# Side-chain substitutions in a minibinder against ADP-ribose pyrophosphatase

The starting design is a helical minibinder of 82 residues that sits against ADP-ribose pyrophosphatase from Sulfolobales, mainly through its third and fourth helices. All structures and outcomes here are computed predictions, untested by experiment.

Target sequence: MEYPLVAVGGVIFNKQRKVLLVKRKNPPNKGSWAIPGGKVKYGETLEEAVKREIKEETNLDVRVKELLAIVEIIKEGFHYVILDFVCENIEGKLMASSDAEDARFFSLDELTNISVSPTTIEMLKRYFDGEKTPIIITERSTQISK

Starting design: GLTQAEQEELLRQAMKRKARQIREGAGGDQELKDVAQAAEDDPDDFLHQMIVPGPDLTPAERLVLRALAQVKREVAAELRAQ

This is the structural model for those sequences.
Amino acid sequence: MEYPLVAVGGVIFNKQRKVLLVKRKNPPNKGSWAIPGGKVKYGETLEEAVKREIKEETNLDVRVKELLAIVEIIKEGFHYVILDFVCENIEGKLMASSDAEDARFFSLDELTNISVSPTTIEMLKRYFDGEKTPIIITERSTQISK
Amino acid sequence: GLTQAEQEELLRQAMKRKARQIREGAGGDQELKDVAQAAEDDPDDFLHQMIVPGPDLTPAERLVLRALAQVKREVAAELRAQ
Repeated sequence: MEYPLVAVGGVIFNKQRKVLLVKRKNPPNKGSWAIPGGKVKYGETLEEAVKREIKEETNLDVRVKELLAIVEIIKEGFHYVILDFVCENIEGKLMASSDAEDARFFSLDELTNISVSPTTIEMLKRYFDGEKTPIIITERSTQISK
Repeated sequence: GLTQAEQEELLRQAMKRKARQIREGAGGDQELKDVAQAAEDDPDDFLHQMIVPGPDLTPAERLVLRALAQVKREVAAELRAQ
């Protein structure tokens, strides 16, 4: 039962090159903004998982494009590999859904004024600076236990 | 023995029970109650959201996260022991 979990995220840019983030409705991280995404289900391809999560959270239909980043999270007794893809909106009206309070586009500069992870900011900054994709980010900490 | 789907449901229910215990034991700590309620409602989503990159966890969030992680380890050990 101790295996890395795979998750995906969809990085959607509008014509002004702002990124779509969703605001969490419930704990944990209530009120924080994040890239839409979630765990890959058994039997799904990565593309299917990204499309499903974006549709569920934002009501958008997207085309999945290049892999933007791989984010490794090894902390608190968990191990996640997160694959973030650039996605292109092709249909649907933006609407925050069941687990989100809101969904909005933000410029990179605006991210310093909202609650969003430093890792998400780092990923986006490196991408806009032209770093070759996929961008690799690793968060590792010792497990905290009593 | 149990199928994988049955094992996953056993784990999910064990996590829900633990979250409920924390919620019921939280007294007047409304933040802990709210965090525990979220974990009780959907522990799989709770764990995912606690681990995916985000702001630093509050003490209440960290407490519930560690409790669910411990339940996961205990259930895994029980299933291996048969």

On binder helix 3, H48 lies against the target's G38, K39 and Y80, while L47, I51 and P53 cover a hydrophobic patch formed by target I73, F78, Y80 and I82. Binder F46, Q49 and M50 gather around P28 in a target loop. Helix 4 also reaches target F78, and its R62 and R66 form salt bridges with target E76.

Each step alters the incumbent, the best design so far, and is judged against it. Substitutions are always in the binder, and they carry forward only when a step produces a new incumbent.

Step 1. V52I with L65I is predicted to be harmless. Either side chain at binder position 52 only grazes target I82. On helix 4, I65 keeps the leucine's contact with target F78 but gives up E76, while binder K72 gains contact with F78. These conservative exchanges seem to leave hydrophobic coverage much as it was.

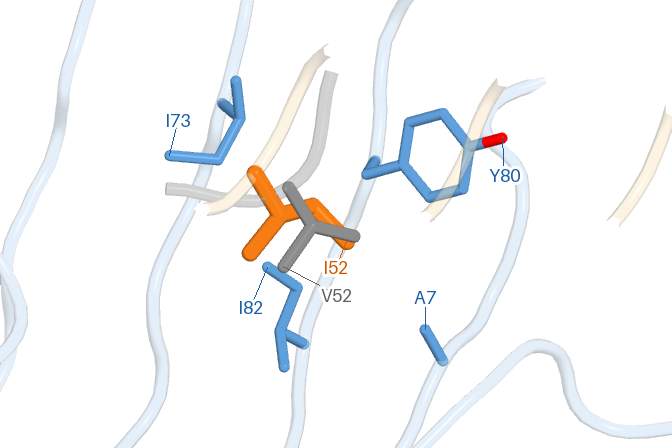
V52I beside target I73, Y80 and I82, with the old side chain gray, the new one orange and target residues blue. Here and below, any dashes link polar atoms that lie close in one sampled model; some don't hold up in repeat predictions, and the text doesn't count them.

Step 2. A38F and P53T leave the modelled interface about level. The larger F38 extends from target P27 to N26 as well. T53 trades the proline's contacts with target I73, I82 and T119 for A34, so gains and losses may cancel.

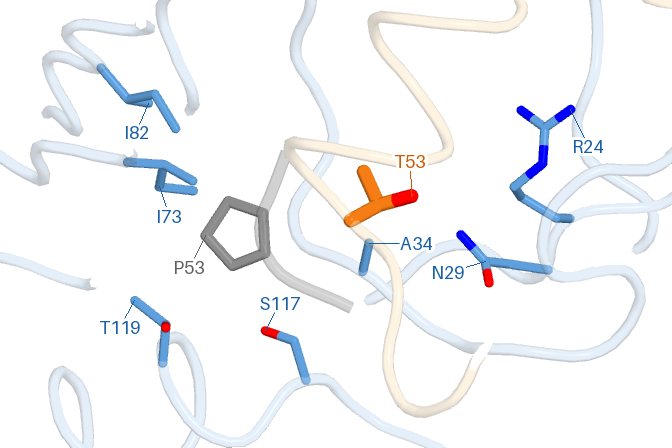
P53T among target A34, I73, I82 and T119.

Step 3. The calculation is indifferent to V35M with I51V. M35 rests against target P27 and P28, where valine only skimmed P27. The shorter V51 retains target I73 and Y80 but no longer reaches F78, a loss that appears tolerable in this pairing.

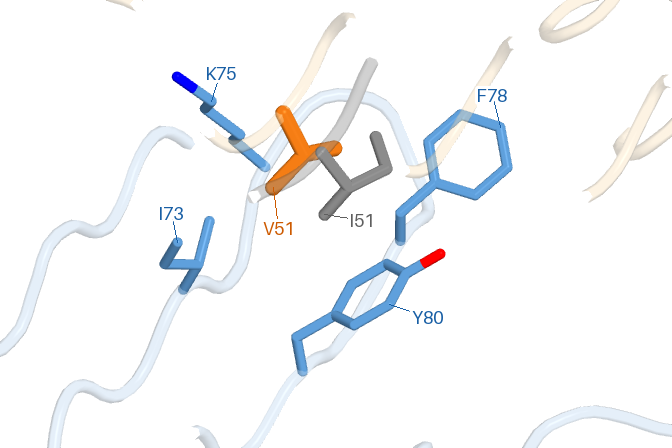
I51V with target I73, K75, F78 and Y80.

Step 4. Q49M and L79R together are expected neither to help nor to hurt. M49 stays on target P28 but loses the contact with R24 and the backbone hydrogen bond to N29, at no evident net cost. Binder position 79 has no lasting contact as leucine or arginine.

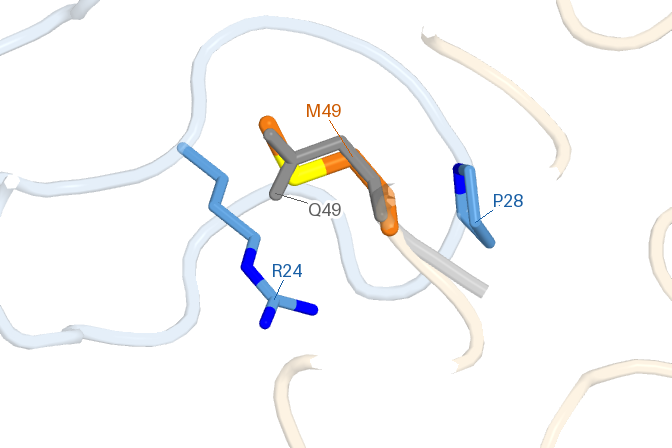
Q49M next to target R24 and P28.

Step 5. E8D with H48F is predicted to boost binding greatly, and this variant becomes the incumbent. F48 keeps the histidine's contacts with target G38, K39 and Y80 and adds A7, suggesting that a nonpolar ring fills this site better. Where E8 had no steady partner, D8 hydrogen-bonds to target Y3 and the backbone of M1. Binder Q4 and L11 also settle against this N-terminal segment, bringing helix 1 into the interface. Either substitution, or both, could account for the gain.

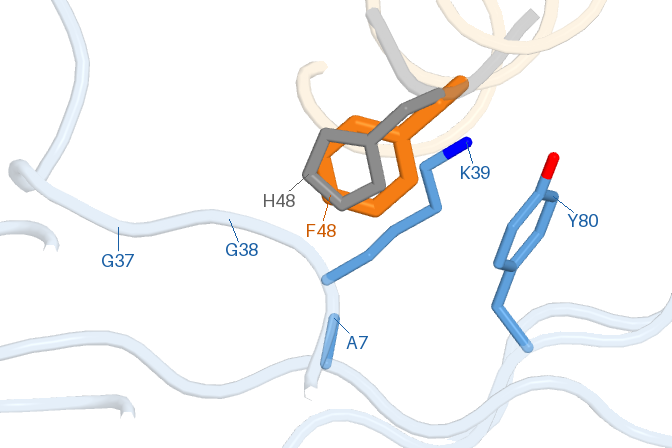
H48F among target A7, G38, K39 and Y80.

Step 6. With Q4I and R62Q, predicted binding is essentially unchanged. I4 still lies against target Y3 but lacks the glutamine's hydrogen bond to the M1 backbone. Q62 gives up the arginine's hydrogen bond to the backbone of target K146. Both bonds involve chain ends and are apparently dispensable.

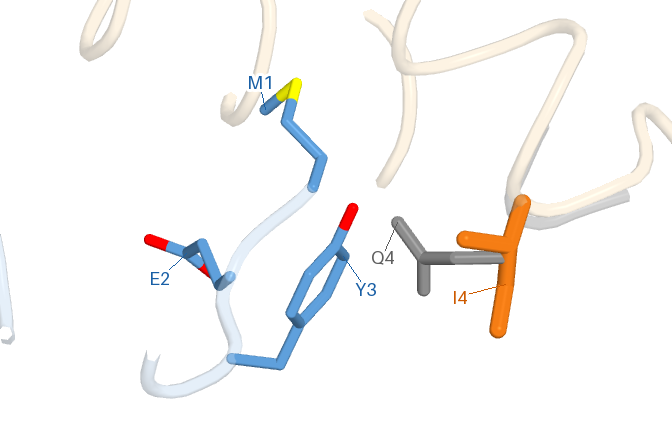
Q4I beside target M1, E2 and Y3.

Step 7. D8N with Q49F is disfavored by the calculation. N8 loses the aspartate's hydrogen bonds to target M1 and Y3, perhaps because a neutral amide is a weaker acceptor than a carboxylate. F49 remains against target R24 and P28 but drops the hydrogen bond to R24. The penalty cannot be assigned to either substitution alone.

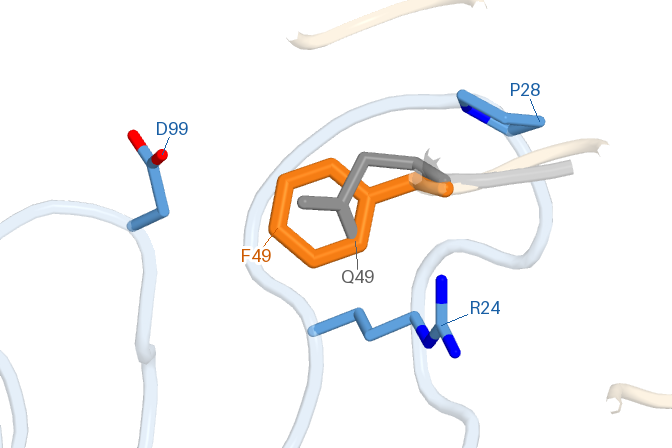
Q49F with target R24, P28 and D99.

Step 8. Under L11I and P53L, the modelled interface deteriorates. I11 loses target M1, and nearby binder D8 loses its bond to the M1 backbone, as though the β-branched side chain unseats this part of helix 1. L53 touches target A34 but lacks the proline's backbone hydrogen bond to S117, another possible cost.

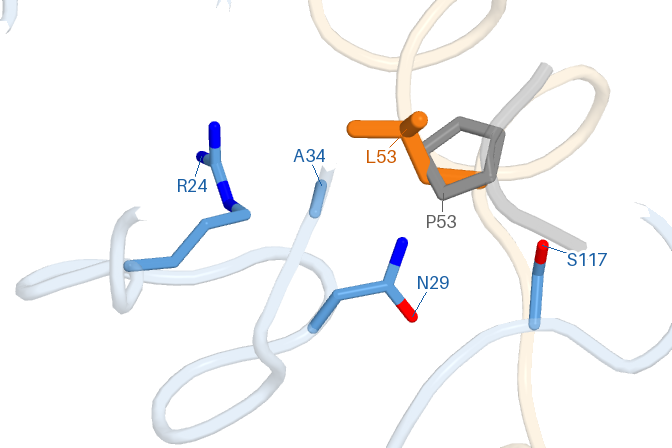
P53L near target N29, A34 and S117.

Step 9. L47V plus R73V makes no appreciable difference to the calculation. Valine at binder position 47 still meets target F78, so a smaller hydrophobic group seems sufficient there. Binder position 73 has no persistent contact before or after.

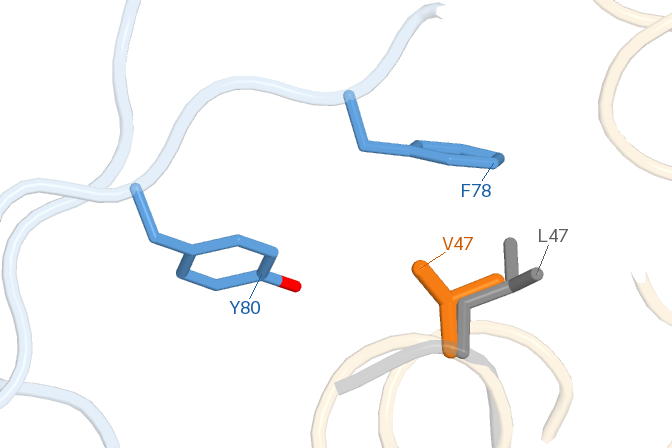
L47V beside target F78 and Y80.

Step 10. I51V combined with V52K is expected to hurt. V51 keeps target F78 and Y80 but loses I73 and K75. Binder V52 sits against target Y80 and I82 in the incumbent, whereas K52 only brushes I73 and I82. Since I51V is tolerated in step 3, the likelier cause is a charge placed on a hydrophobic patch.

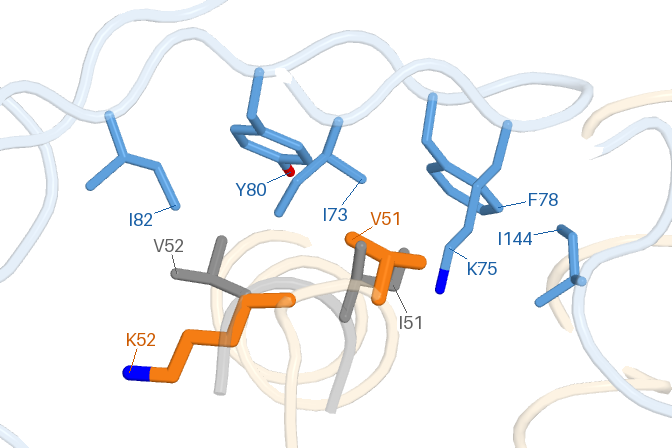
I51V and V52K with target I73, K75, F78, Y80 and I82.

Step 11. V35K with F46S is predicted to diminish binding sharply. The binder can no longer be placed reliably, so its new contacts cannot be read. In the incumbent, F46 covers target P28 and V35 lies at the edge of P27. Polar replacements plausibly deprive these prolines of a nonpolar partner, and may also disturb the binder's fold.

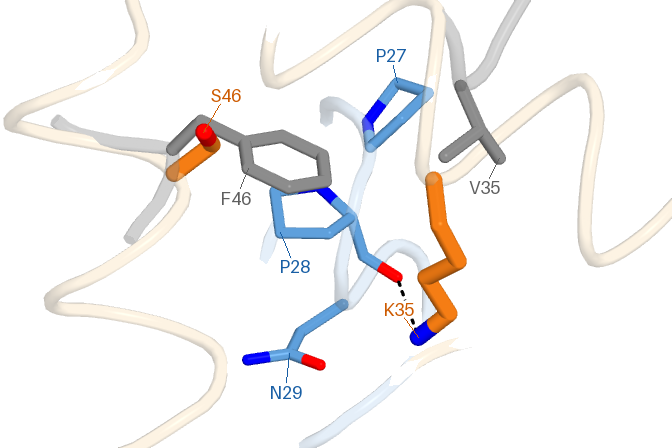
V35K and F46S with target P27, P28 and N29.

Step 12. With M15W and P53Q, the modelled interface improves, and both substitutions pass into the incumbent. M15 had no steady contact, but the broad ring of W15 reaches target F78. Q53 exchanges the backbone bond to target S117 for contact with A34, and binder K72 gains a hydrogen bond to the target M1 backbone. Threonine and leucine also reach A34 in steps that bring no gain, which points tentatively to the aromatic contact.

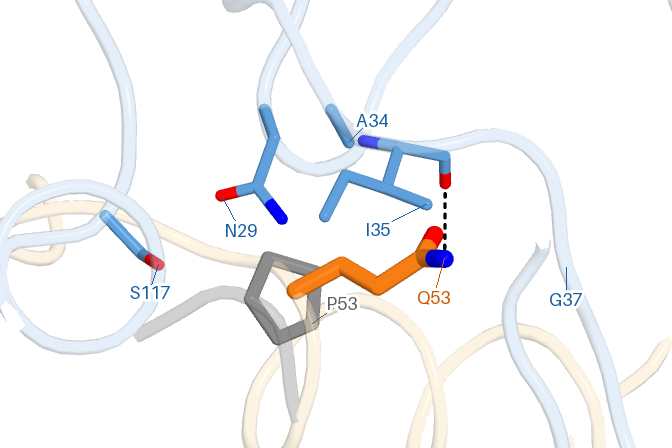
P53Q among target N29, A34, I35 and S117.

Step 13. V35L with F48M is predicted to be harmless, though no better. L35 reaches target P28. M48 keeps target K39 and Y80, including a backbone hydrogen bond to Y80, but loses A7 and G38. A sizeable, flexible nonpolar side chain can apparently stand in for the ring, at least alongside L35.

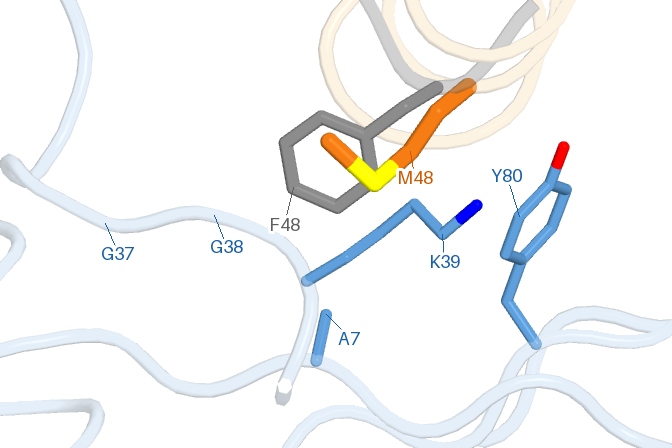
F48M with target A7, G38, K39 and Y80.

Step 14. L11A and Q53D are together predicted to be harmful. A11 still touches target M1 and D53 still touches A34, although binder K72 loses its bond to the M1 backbone. The contacts explain little here. Thinner coverage of M1 and a poorly solvated carboxylate are both possible causes.

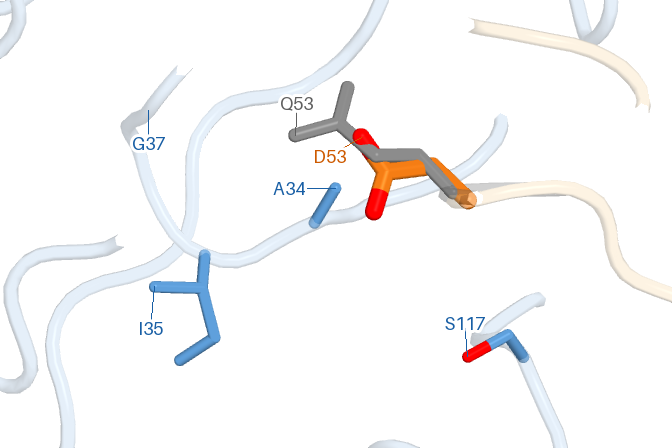
Q53D near target A34, I35, G37 and S117.

Step 15. Pairing F48A with Q49M is expected to hurt. A48 retains target K39 and Y80 but loses A7, G38 and the backbone bond to Y80. M49 gives up the hydrogen bond to target R24. Because Q49M is tolerated in step 4, the space left by removing the ring is the more plausible explanation.

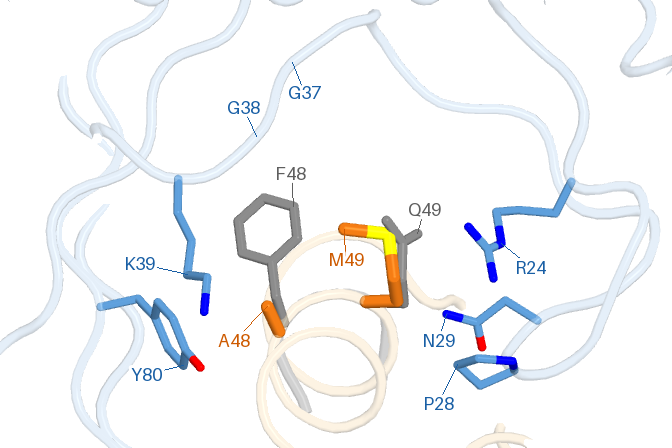
F48A and Q49M among target R24, P28, G38, K39 and Y80.

Step 16. L11A, this time with Q53E, is disfavored by the calculation. A11 now has no steady hold on target M1, and E53 makes only glancing contact with target N29, A34 and S117. As in step 14, a shortened leucine accompanies an added acid, so their effects cannot be separated.

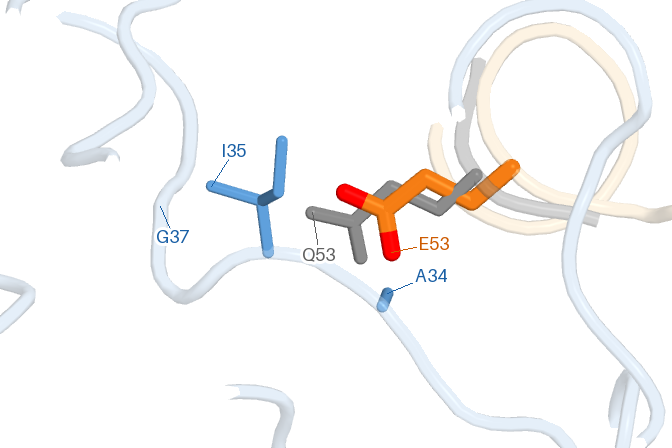
Q53E beside target A34, I35 and G37.

Step 17. V52Y with R73N is predicted to diminish binding. Y52 gains target V71 and a hydrogen bond to D84 but leaves Y80, and N73 loses only a marginal contact with target I144. Elsewhere, binder Q4 and D8 lose their bonds to the target M1 backbone, and binder R12 approaches the like-charged target K39. The bulky tyrosine may shift the whole binder, costing more than it gains locally.

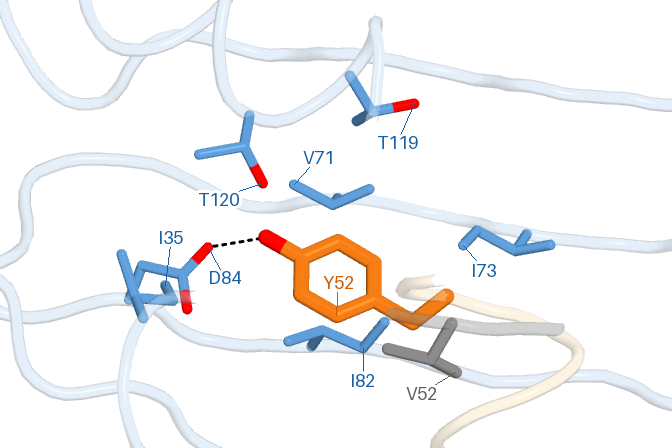
V52Y among target V71, I73, I82 and D84.

Step 18. With L11G and L47F, the modelled interface deteriorates severely. G11 loses target M1, and binder Q4 loses its bond to that residue's backbone. F47 meets target F78 as leucine did. Glycine both removes a side chain and tends to destabilize helices, making it the stronger suspect, though crowding by F47 is not excluded.

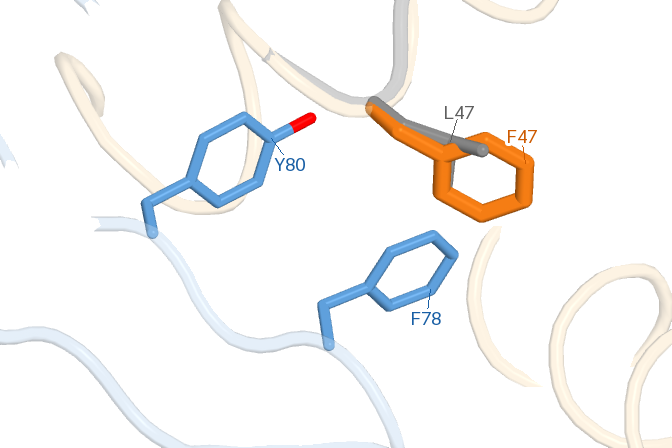
L47F next to target F78 and Y80.

Step 19. Q49L with L57P is favored by the calculation and gives a new incumbent. L49 keeps target R24, P28 and the backbone bond to N29, while shedding the hydrogen bond to R24. P57 gives up a faint contact with target N29. No new contact explains the gain. Leucine may suit the proline ring and the arginine's aliphatic stem, or P57 may stiffen the binder's loop.

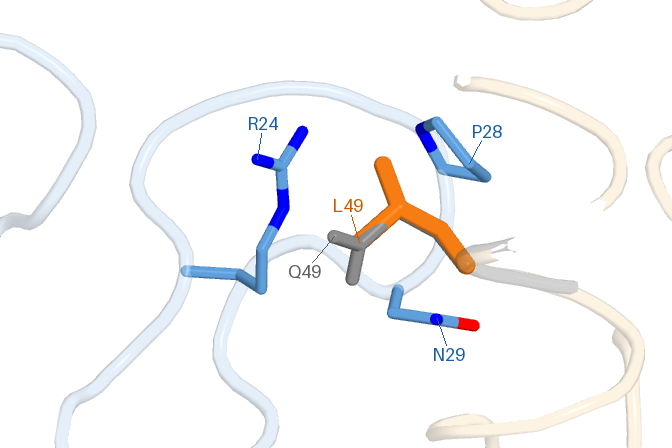
Q49L with target R24, P28 and N29.

The best design overall is the step 19 variant, which carries E8D, M15W, H48F, Q49L, P53Q and L57P. The calculation strongly favors it over the start, and its interface is predicted with confidence.

Final design: GLTQAEQDELLRQAWKRKARQIREGAGGDQELKDVAQAAEDDPDDFLFLMIVQGPDPTPAERLVLRALAQVKREVAAELRAQ

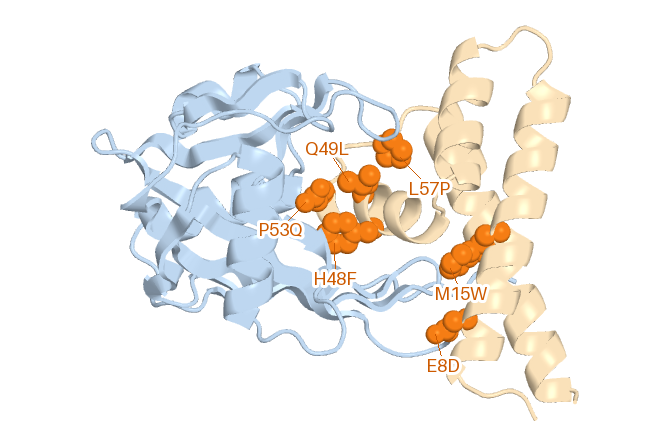
The whole final complex, with the target pale blue, the binder pale orange and side chains that differ from the start as orange spheres.

The predictions favor a largely hydrophobic helix 3 laid across the target's strands. Binder position 48 calls for a large nonpolar side chain against target K39 and Y80, with phenylalanine also reaching A7 and G38. Aliphatic residues at binder 47, 51 and 52 suit the patch around target I73, F78, Y80 and I82. Target P28 is best served by nonpolar neighbors such as binder F46, L49 and M50, and a hydrogen bond to target R24 appears optional.

Around this core, the favored designs hold the target's N terminus with aspartate at binder 8 and leucine at 11. The best also places tryptophan at 15 against target F78 and neutral glutamine at 53 beside target A34.

The calculations argue against replacing binder L11, trimming position 48 to alanine, putting lysine or tyrosine at 52 or an acid at 53, and making 35 and 46 polar together. Because all substitutions come in pairs, each single-position preference remains an inference.